# Shaping a nanobody against a Caulobacter response regulator receiver protein

Target, possibly a single domain: MSQAPPVRAPRVLVLDQDAAVRQALCFSLGLEGYGVEPFGDAESFVNRLQAGGVDAVIIGHAPPAIAGPPMAKAARYAGDDIAILMTATHPAADLRRAARRDGVSLIEKPLMGDALPQALEAALRGVVDAQRPGLDR

Starting nanobody: EVQLLESGGGLVQPGGSLRLSCAASGRGSSPLFMAWFRQAPGKERELVSEIIGDDLTYYADSVKGRFTISRDNSKNTLYLQMNSLKPEDTAVYYCNAFASVRGRQKDYWGQGTLVTVSS

Here is the predicted structure of the unmutated complex.
């Protein structure tokens, strides 16, 4: 049980059409120690995913501008070790079912108190637990 | 509107290779999500491979290691390189794009190209 290598700040991509939401999340999650990168459109978000080094994504589901499920799929294709969170206002039952099926943490807007930071921390811990060494994957 | 036109299908012996092409045109002719599906006689259409952006790829287990999806955005063309073909790869292959048009998310489909793998 030797010393683990230094842990860099988790890299979190925020995709949301609303600039105020992007700014608020960059600020609040930055205070929690996350390295946050904001995106306002699907193309720039996908381009960033391709470059790697992403630990989590937070996707603001707001069709037609941003459809959450396709963006979650893009993150899944980018890596099994990426925690995927989605925010939505009044999510329909089919969105809730898809999120459960696909391992996506769904948080209902409006974002109250510590709900999103707690969900993010929990999602990142879930990825770490699933990646524990010593067993065939 | 996105219009997709496949080409490159044909008859090939087992173990052979084919390269399918799908030319995309129209508004949004470089869709972020593109894919190949196939439909064998009497079976449901199935996803073969998908590419999101330039590099985020998926392959069905049945084709992994044998098929390669790629795209060339300067030509607005999607490709499927199919190597080590088997009789079970016989199907009509369809190009698919998933794009937002007039504020709606829509699937667009080509007319298909037939691949026959037979002795």
């Amino acid at each position: 049980m030797s010393q683990a290598p230094p842990v860099r700040a988790p890299r979190v991509l925020v995709l949301d059409q609303d600039a105020a939401v992007r700014q608020a999340l960059c600020f609040s999650l930055g205070l929690e120690g996350y390295g946050v990168e904001p995106f306002g459109d699907a193309e720039s978000f996908v381009n960033r995913l391709q470059a790697g080094g992403v630990d989590a994504v937070i996707i603001g589901h707001a069709p037609p501008a941003i459809a959450g499920p396709p963006m979650a799929k893009a993150a899944r294709y980018a890596g099994d070790d990426i925690a995927i969170l989605m925010t939505a206002t009044h999510p329909a039952a089919d969105l809730r079912r898809a999120a459960r099926r696909d391992g996506v943490s769904l948080i209902e807007k409006p974002l109250m108190g510590d709900a999103l930071p707690q969900a993010l921390e929990a999602a990142l811990r879930g990825v770490v637990d699933a990646q524990r060494p010593g067993l065939d994957r | 509107e996105v219009q997709l036109l496949e080409s490159g299908g044909g008859l090939v012996q087992p173990g052979g290779s084919l390269r399918l092409s799908c030319a995309a045109s129209g508004r949004g002719s470089s869709p972020l999500f593109m894919a190949w599906f196939r439909q064998a006689p009497g079976k449901e259409r199935e996803l073969v491979s998908e590419i999101i952006g330039d590099d985020l790829t998926y392959y069905a287990d049945s084709v992994k290691g044998r098929f390669t999806i790629s795209r060339d955005n300067s030509k607005n063309t999607l490709y499927l390189q199919m190597n080590s073909l088997k009789p079970e790869d016989t199907a009509v292959y369809y190009c698919n794009a998933f794009a937002s048009v007039r504020g709606r998310q829509k699937d667009y489909w080509g007319q298909g190209t037939l691949v026959t793998v037979s002795s």

The site spans target helix residues from A42 to Q50 and P70 to A78, plus the P64 to A67 loop. Numbering is sequential along each chain, without an antibody scheme. All structures and outcomes here are computed, not measured. Each trial mutates the template, the best nanobody so far.

## Trial 1: F to I at position 33, I to L at position 52

In CDR1, F33 rests on target P70, M71 and K73; in CDR2, I52 meets target V46, K73, A74 and Y77. What do other hydrophobic shapes do?

Result: The variant ranks lower. I33 only grazes target P70, and L52 loses target V46 and K73. Either loss could be responsible.

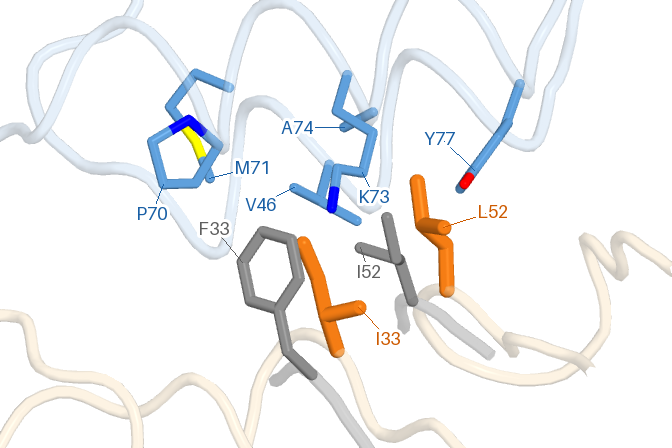
Mutations to I33 and L52 near target V46, P70 and K73, with old side chains gray, new orange and target blue. The close-ups each come from a single predicted structure, whose polar contacts are dashed; the description keeps to bonds found in a majority of the models.

## Trial 2: D to K at position 54

D54 in CDR2 hydrogen-bonds through its backbone to target Q50. Does reversing its charge matter?

Result: Predicted binding is essentially unchanged, and the template stays. Binder D55 loses target Q50, but K54 keeps its bond, which needs no particular side chain.

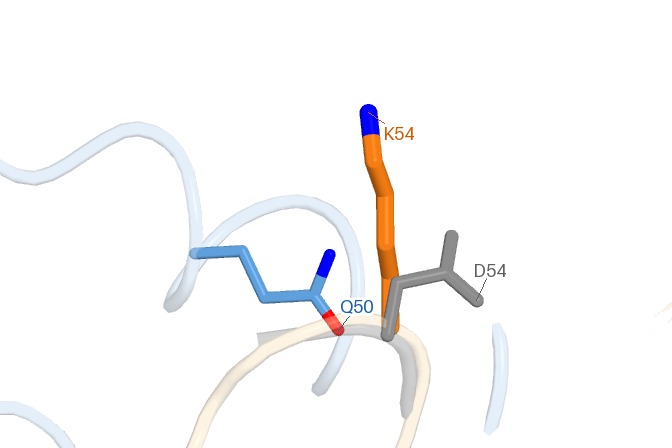
Mutation to K54 beside target Q50.

## Trial 3: F to V at position 33, I to R at position 52

Both original residues touch target K73. What if one shrinks and the other turns positive?

Result: This is a far poorer predicted binder, with no reliable placement. Arginine may suit neither the hydrophobic patch nor target K73, though its effect is not isolated.

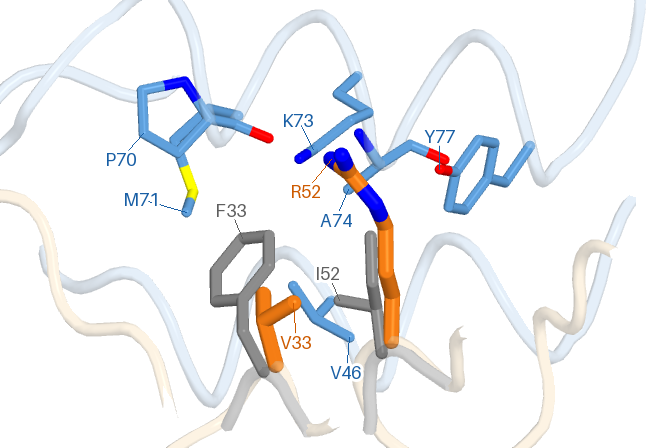
Mutations to V33 and R52 overlaid on the earlier pose, near target P70, K73 and Y77.

## Trial 4: G to I at position 53, G to P at position 103

G53 in CDR2 skims target V46 and Q50; G103 in CDR3 skims target P64. What follows replacing both glycines?

Result: Predicted binding is sharply reduced, and the docking is uncertain. Crowding or restricted backbone angles in either loop could explain it.

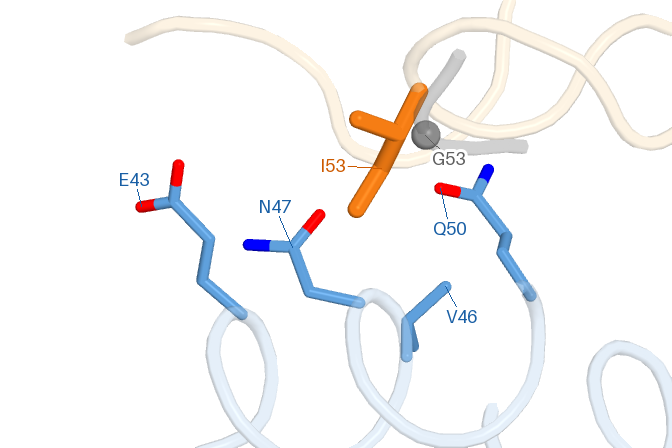
Mutation to I53 near target E43, V46, N47 and Q50.

## Trial 5: F to S at position 98

F98 in CDR3 lies against target P70. How much does its ring contribute?

Result: Removal is predicted to be harmless, though it is not adopted. S98 makes no lasting contact, suggesting that this packing is dispensable.

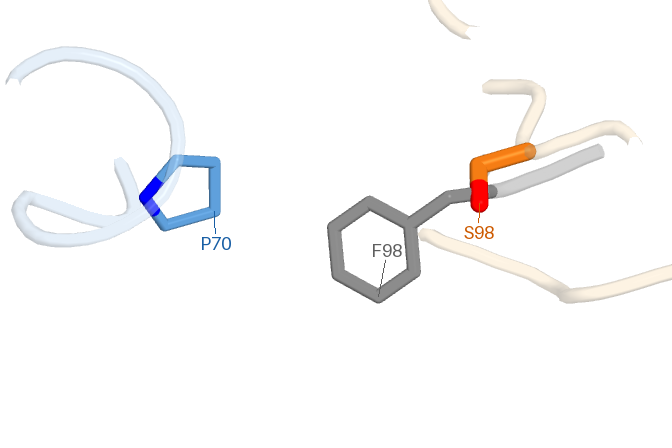
Mutation to S98 near target P70.

## Trial 6: L to I at position 32, D to N at position 54, G to D at position 103

L32 in CDR1 touches target A42 and V46, D54 bonds to target Q50, and G103 brushes target P64. How does this trio fare?

Result: It is computed to be unfavorable. I32 adds target E43, N54 keeps its bond, and D103 settles against target P64, so the contacts do not explain the decline.

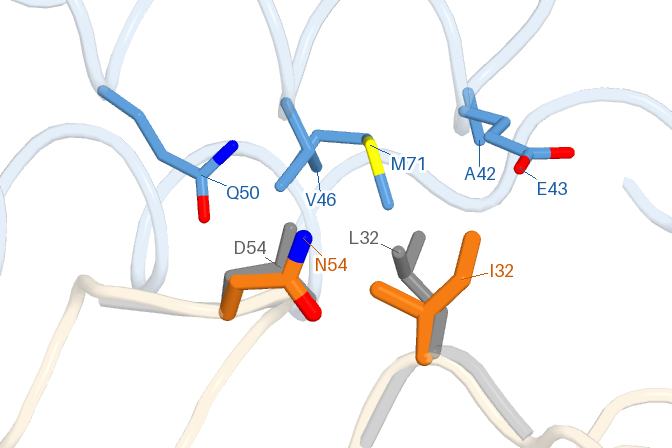
Mutations to I32 and N54 near target A42, E43, V46 and Q50.

## Trial 7: D to S at position 54, R to N at position 102, K to Q at position 106

D54 bonds to target Q50, while CDR3's R102 and K106 have no stable partner. What does neutralizing all three do?

Result: Predicted binding is improved, and this becomes the template. S54 adds a side-chain hydrogen bond to target Q50, although the charge changes may also contribute.

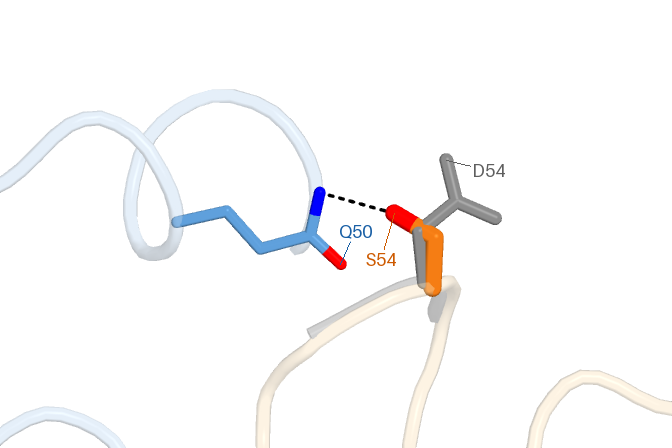
Mutation to S54 beside target Q50.

## Trial 8: S to Q at position 54, D to S at position 55

Both CDR2 residues bond through their backbones to target Q50; S54 adds a second bond, and D55 adds packing. What comes of exchanging them?

Result: The pair ranks higher and is carried forward. Only the backbone bonds remain, so the contacts leave the gain unexplained.

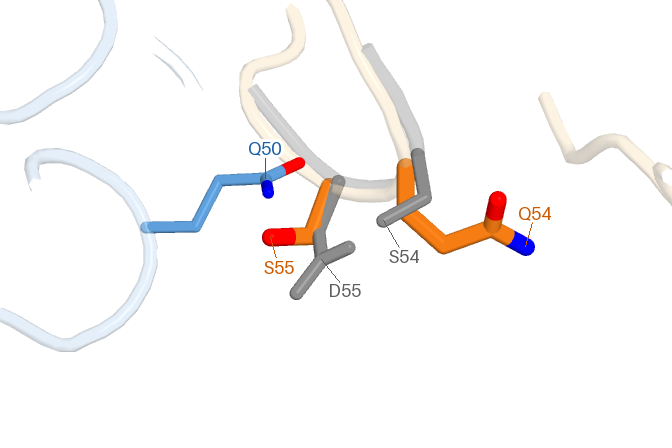
Mutations to Q54 and S55 beside target Q50.

## Trial 9: E to Q at position 50

Binder E50 in CDR2 forms a salt bridge with target K73, and both hydrogen-bonds and packs with target Y77. How does a neutral amide compare?

Result: It ranks far lower. The target Y77 contacts survive, but the salt bridge vanishes and binder F33 also leaves target K73. The charge appears to be crucial.

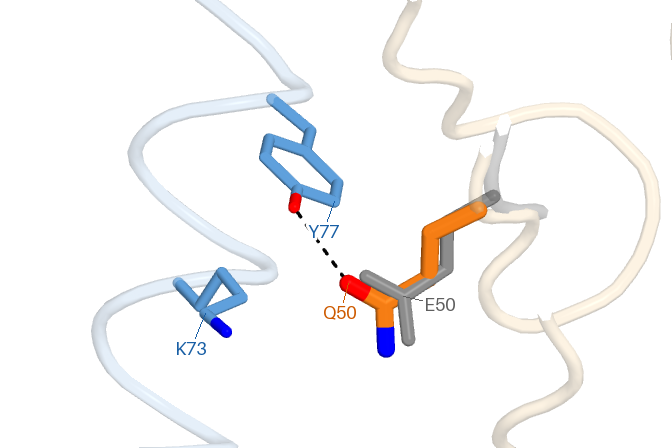
Mutation to binder Q50 near target K73 and Y77.

## Trial 10: L to Y at position 56, G to N at position 103

L56 in CDR2 nestles among target L49, Q50, A74 and A78; G103 grazes target P64. What do larger residues bring?

Result: They are predicted to be very harmful. Y56 trades target L49 and A74 for Y77, N103 makes only glancing contact, and both backbone bonds to target Q50 disappear. The ring may displace CDR2.

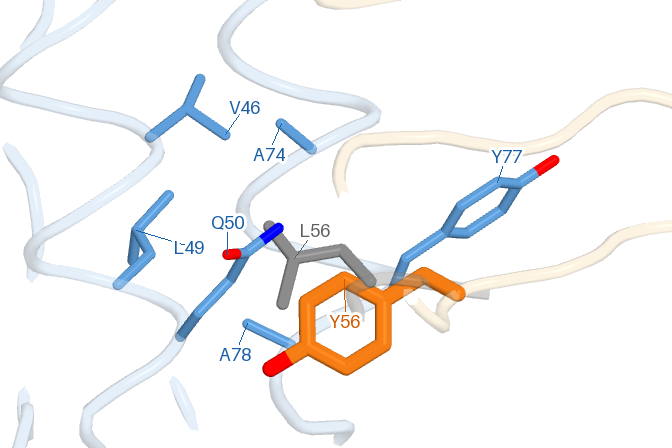
Mutation to Y56 near target L49, Q50, A74, Y77 and A78.

## Trial 11: L to D at position 32, I to W at position 52, G to F at position 53

L32 and I52 press on target V46, which G53 lightly touches. How are an acid and two aromatics received?

Result: The design ranks far lower, with no dependable docking. Charge beside a hydrophobic surface and excess bulk are both plausible causes.

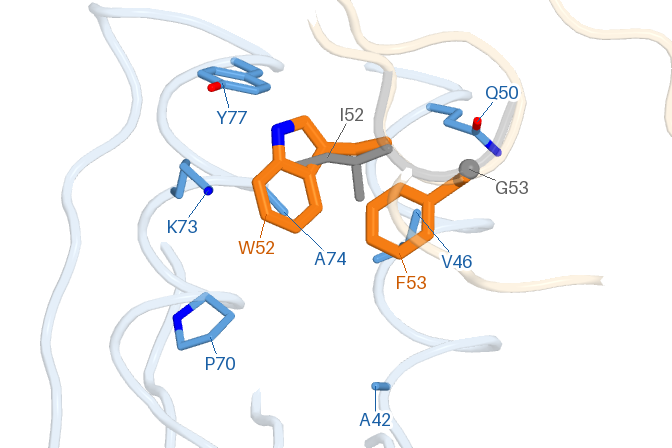
Mutations to W52 and F53 overlaid on the earlier pose, near target V46, Q50 and Y77.

## Trial 12: G to S at position 53

G53 scarcely reaches target V46 and Q50. What does a small hydroxyl side chain change?

Result: Predicted binding is reduced. S53 hydrogen-bonds to target N47 and Q50, but binder I52 loses target K73. The new bonds may not repay the disturbed packing.

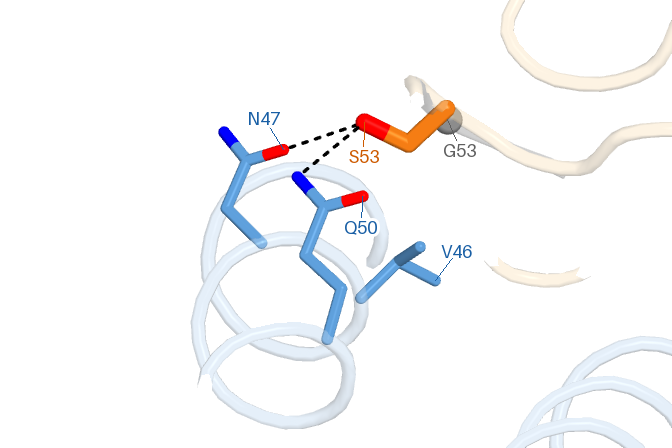
Mutation to S53 near target V46, N47 and Q50.

## Trial 13: E to M at position 50

Binder E50 engages target K73 and Y77. What happens with a nonpolar chain of similar length?

Result: Methionine is computed to be strongly unfavorable, and no convincing complex emerges. Like glutamine, it cannot form the salt bridge, again pointing to the charge.

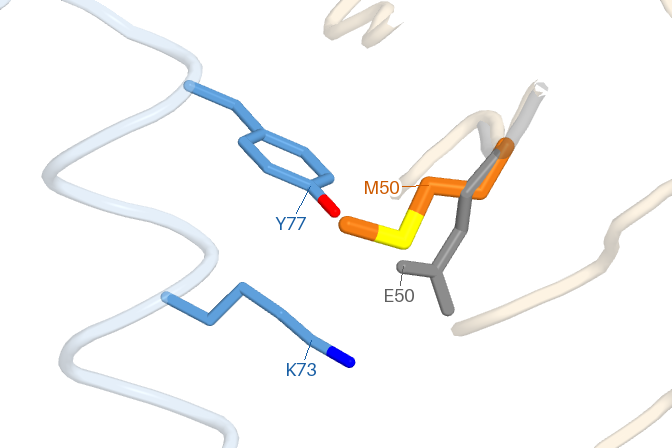
Mutation to binder M50 near target K73 and Y77.

## Trial 14: F to S at position 33

F33 covers target P70, M71 and K73. What if serine replaces the ring?

Result: This is a better predicted binder and the new template. S33 has no persistent contact, but binder L32 reaches target M71, while binder R104 packs against target P64 and Q105 bonds to it backbone to backbone. Removing the ring may let neighboring residues settle closer.

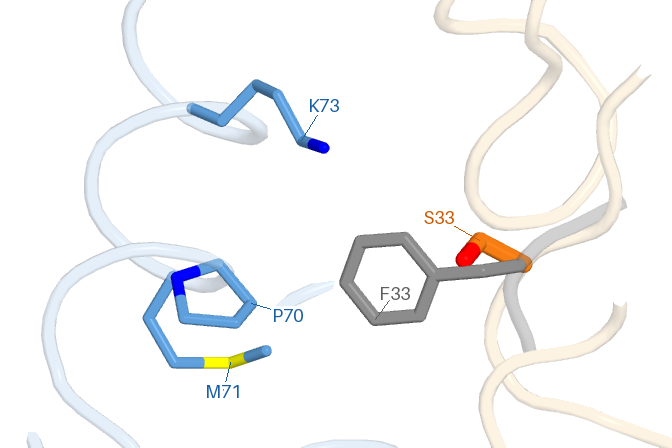
Mutation to S33 near target P70, M71 and K73.

## Trial 15: L to W at position 32, G to W at position 103

L32 now contacts target A42, V46 and M71; G103 skims target P64 and A65. How do two tryptophans fare?

Result: Predicted binding is greatly reduced, with no trustworthy pose. Either ring may be too large.

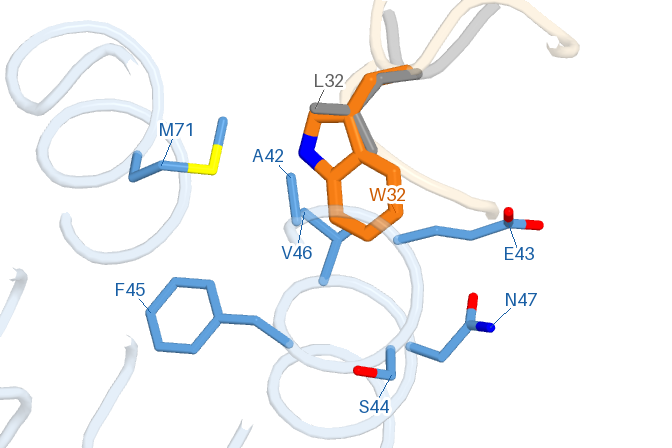
Mutation to W32 overlaid on the earlier pose, near target A42, V46 and M71.

## Trial 16: S to G at position 30, I to L at position 52

S30 in CDR1 has no regular partner; I52 touches target V46, K73, A74 and Y77. What do added flexibility and a shifted branch do?

Result: The pair ranks much lower. L52 retains only target A74 and Y77. Binder L32 trades target V46 and M71 for E43, and binder L56 loses target A74. Either mutation could loosen this cluster.

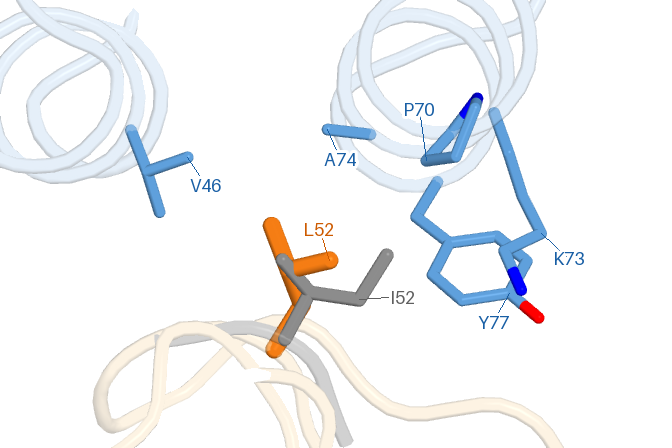
Mutation to L52 near target V46, K73, A74 and Y77.

## Trial 17: I to L at position 52, Q to S at position 54

I52 holds the same patch, and Q54 bonds to target Q50. What if leucine comes with a return to serine?

Result: The combination is predicted to be very harmful. S54 regains its extra bond, but L52 lacks target K73 and binder L56 loses target A74. Every L52 variant shares these losses, suggesting that isoleucine's shape matters, though no trial isolates it.

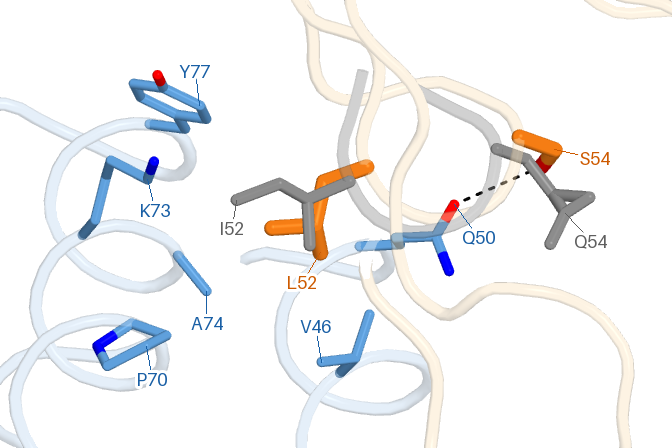
Mutations to L52 and S54 near target V46, Q50, K73 and A74.

## The final design and what the target wants

The best design comes from trial 14, carries S33, Q54, S55, N102 and Q106, and ranks far above the start, with a confidently predicted interface.

Final sequence: EVQLLESGGGLVQPGGSLRLSCAASGRGSSPLSMAWFRQAPGKERELVSEIIGQSLTYYADSVKGRFTISRDNSKNTLYLQMNSLKPEDTAVYYCNAFASVNGRQQDYWGQGTLVTVSS

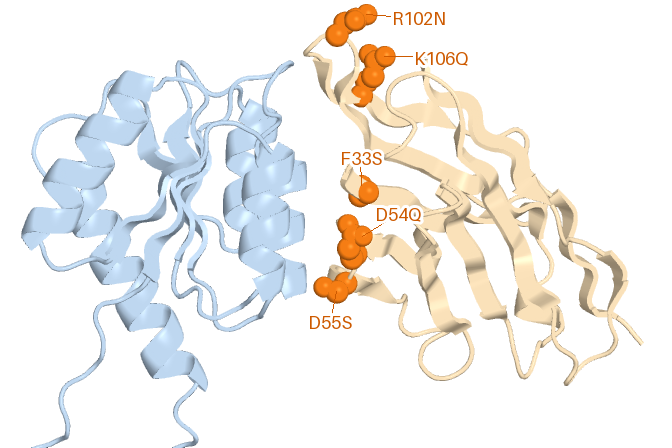
The final complex, with target pale blue, binder pale orange and mutated side chains as orange spheres.

The predictions favor an interface centered on CDR2. Binder E50 supplies a negative charge for target K73, while I52 and L56 provide medium-sized aliphatic packing on the helices, joined by CDR1's L32. Glycine is preferred at binder position 53. Positions 54 and 55 hold target Q50 through their backbones and do well with neutral polar side chains.

Serine is favored over phenylalanine at binder position 33, while the ring at 98 seems optional. Binder Y58 meets target Y77, and binder R104 and Q105 meet the target loop, though no trial mutates them.

The predictions argue against neutralizing binder E50 and, from combined mutations only, against replacing L32, I52, L56 or G103, especially with bulky residues.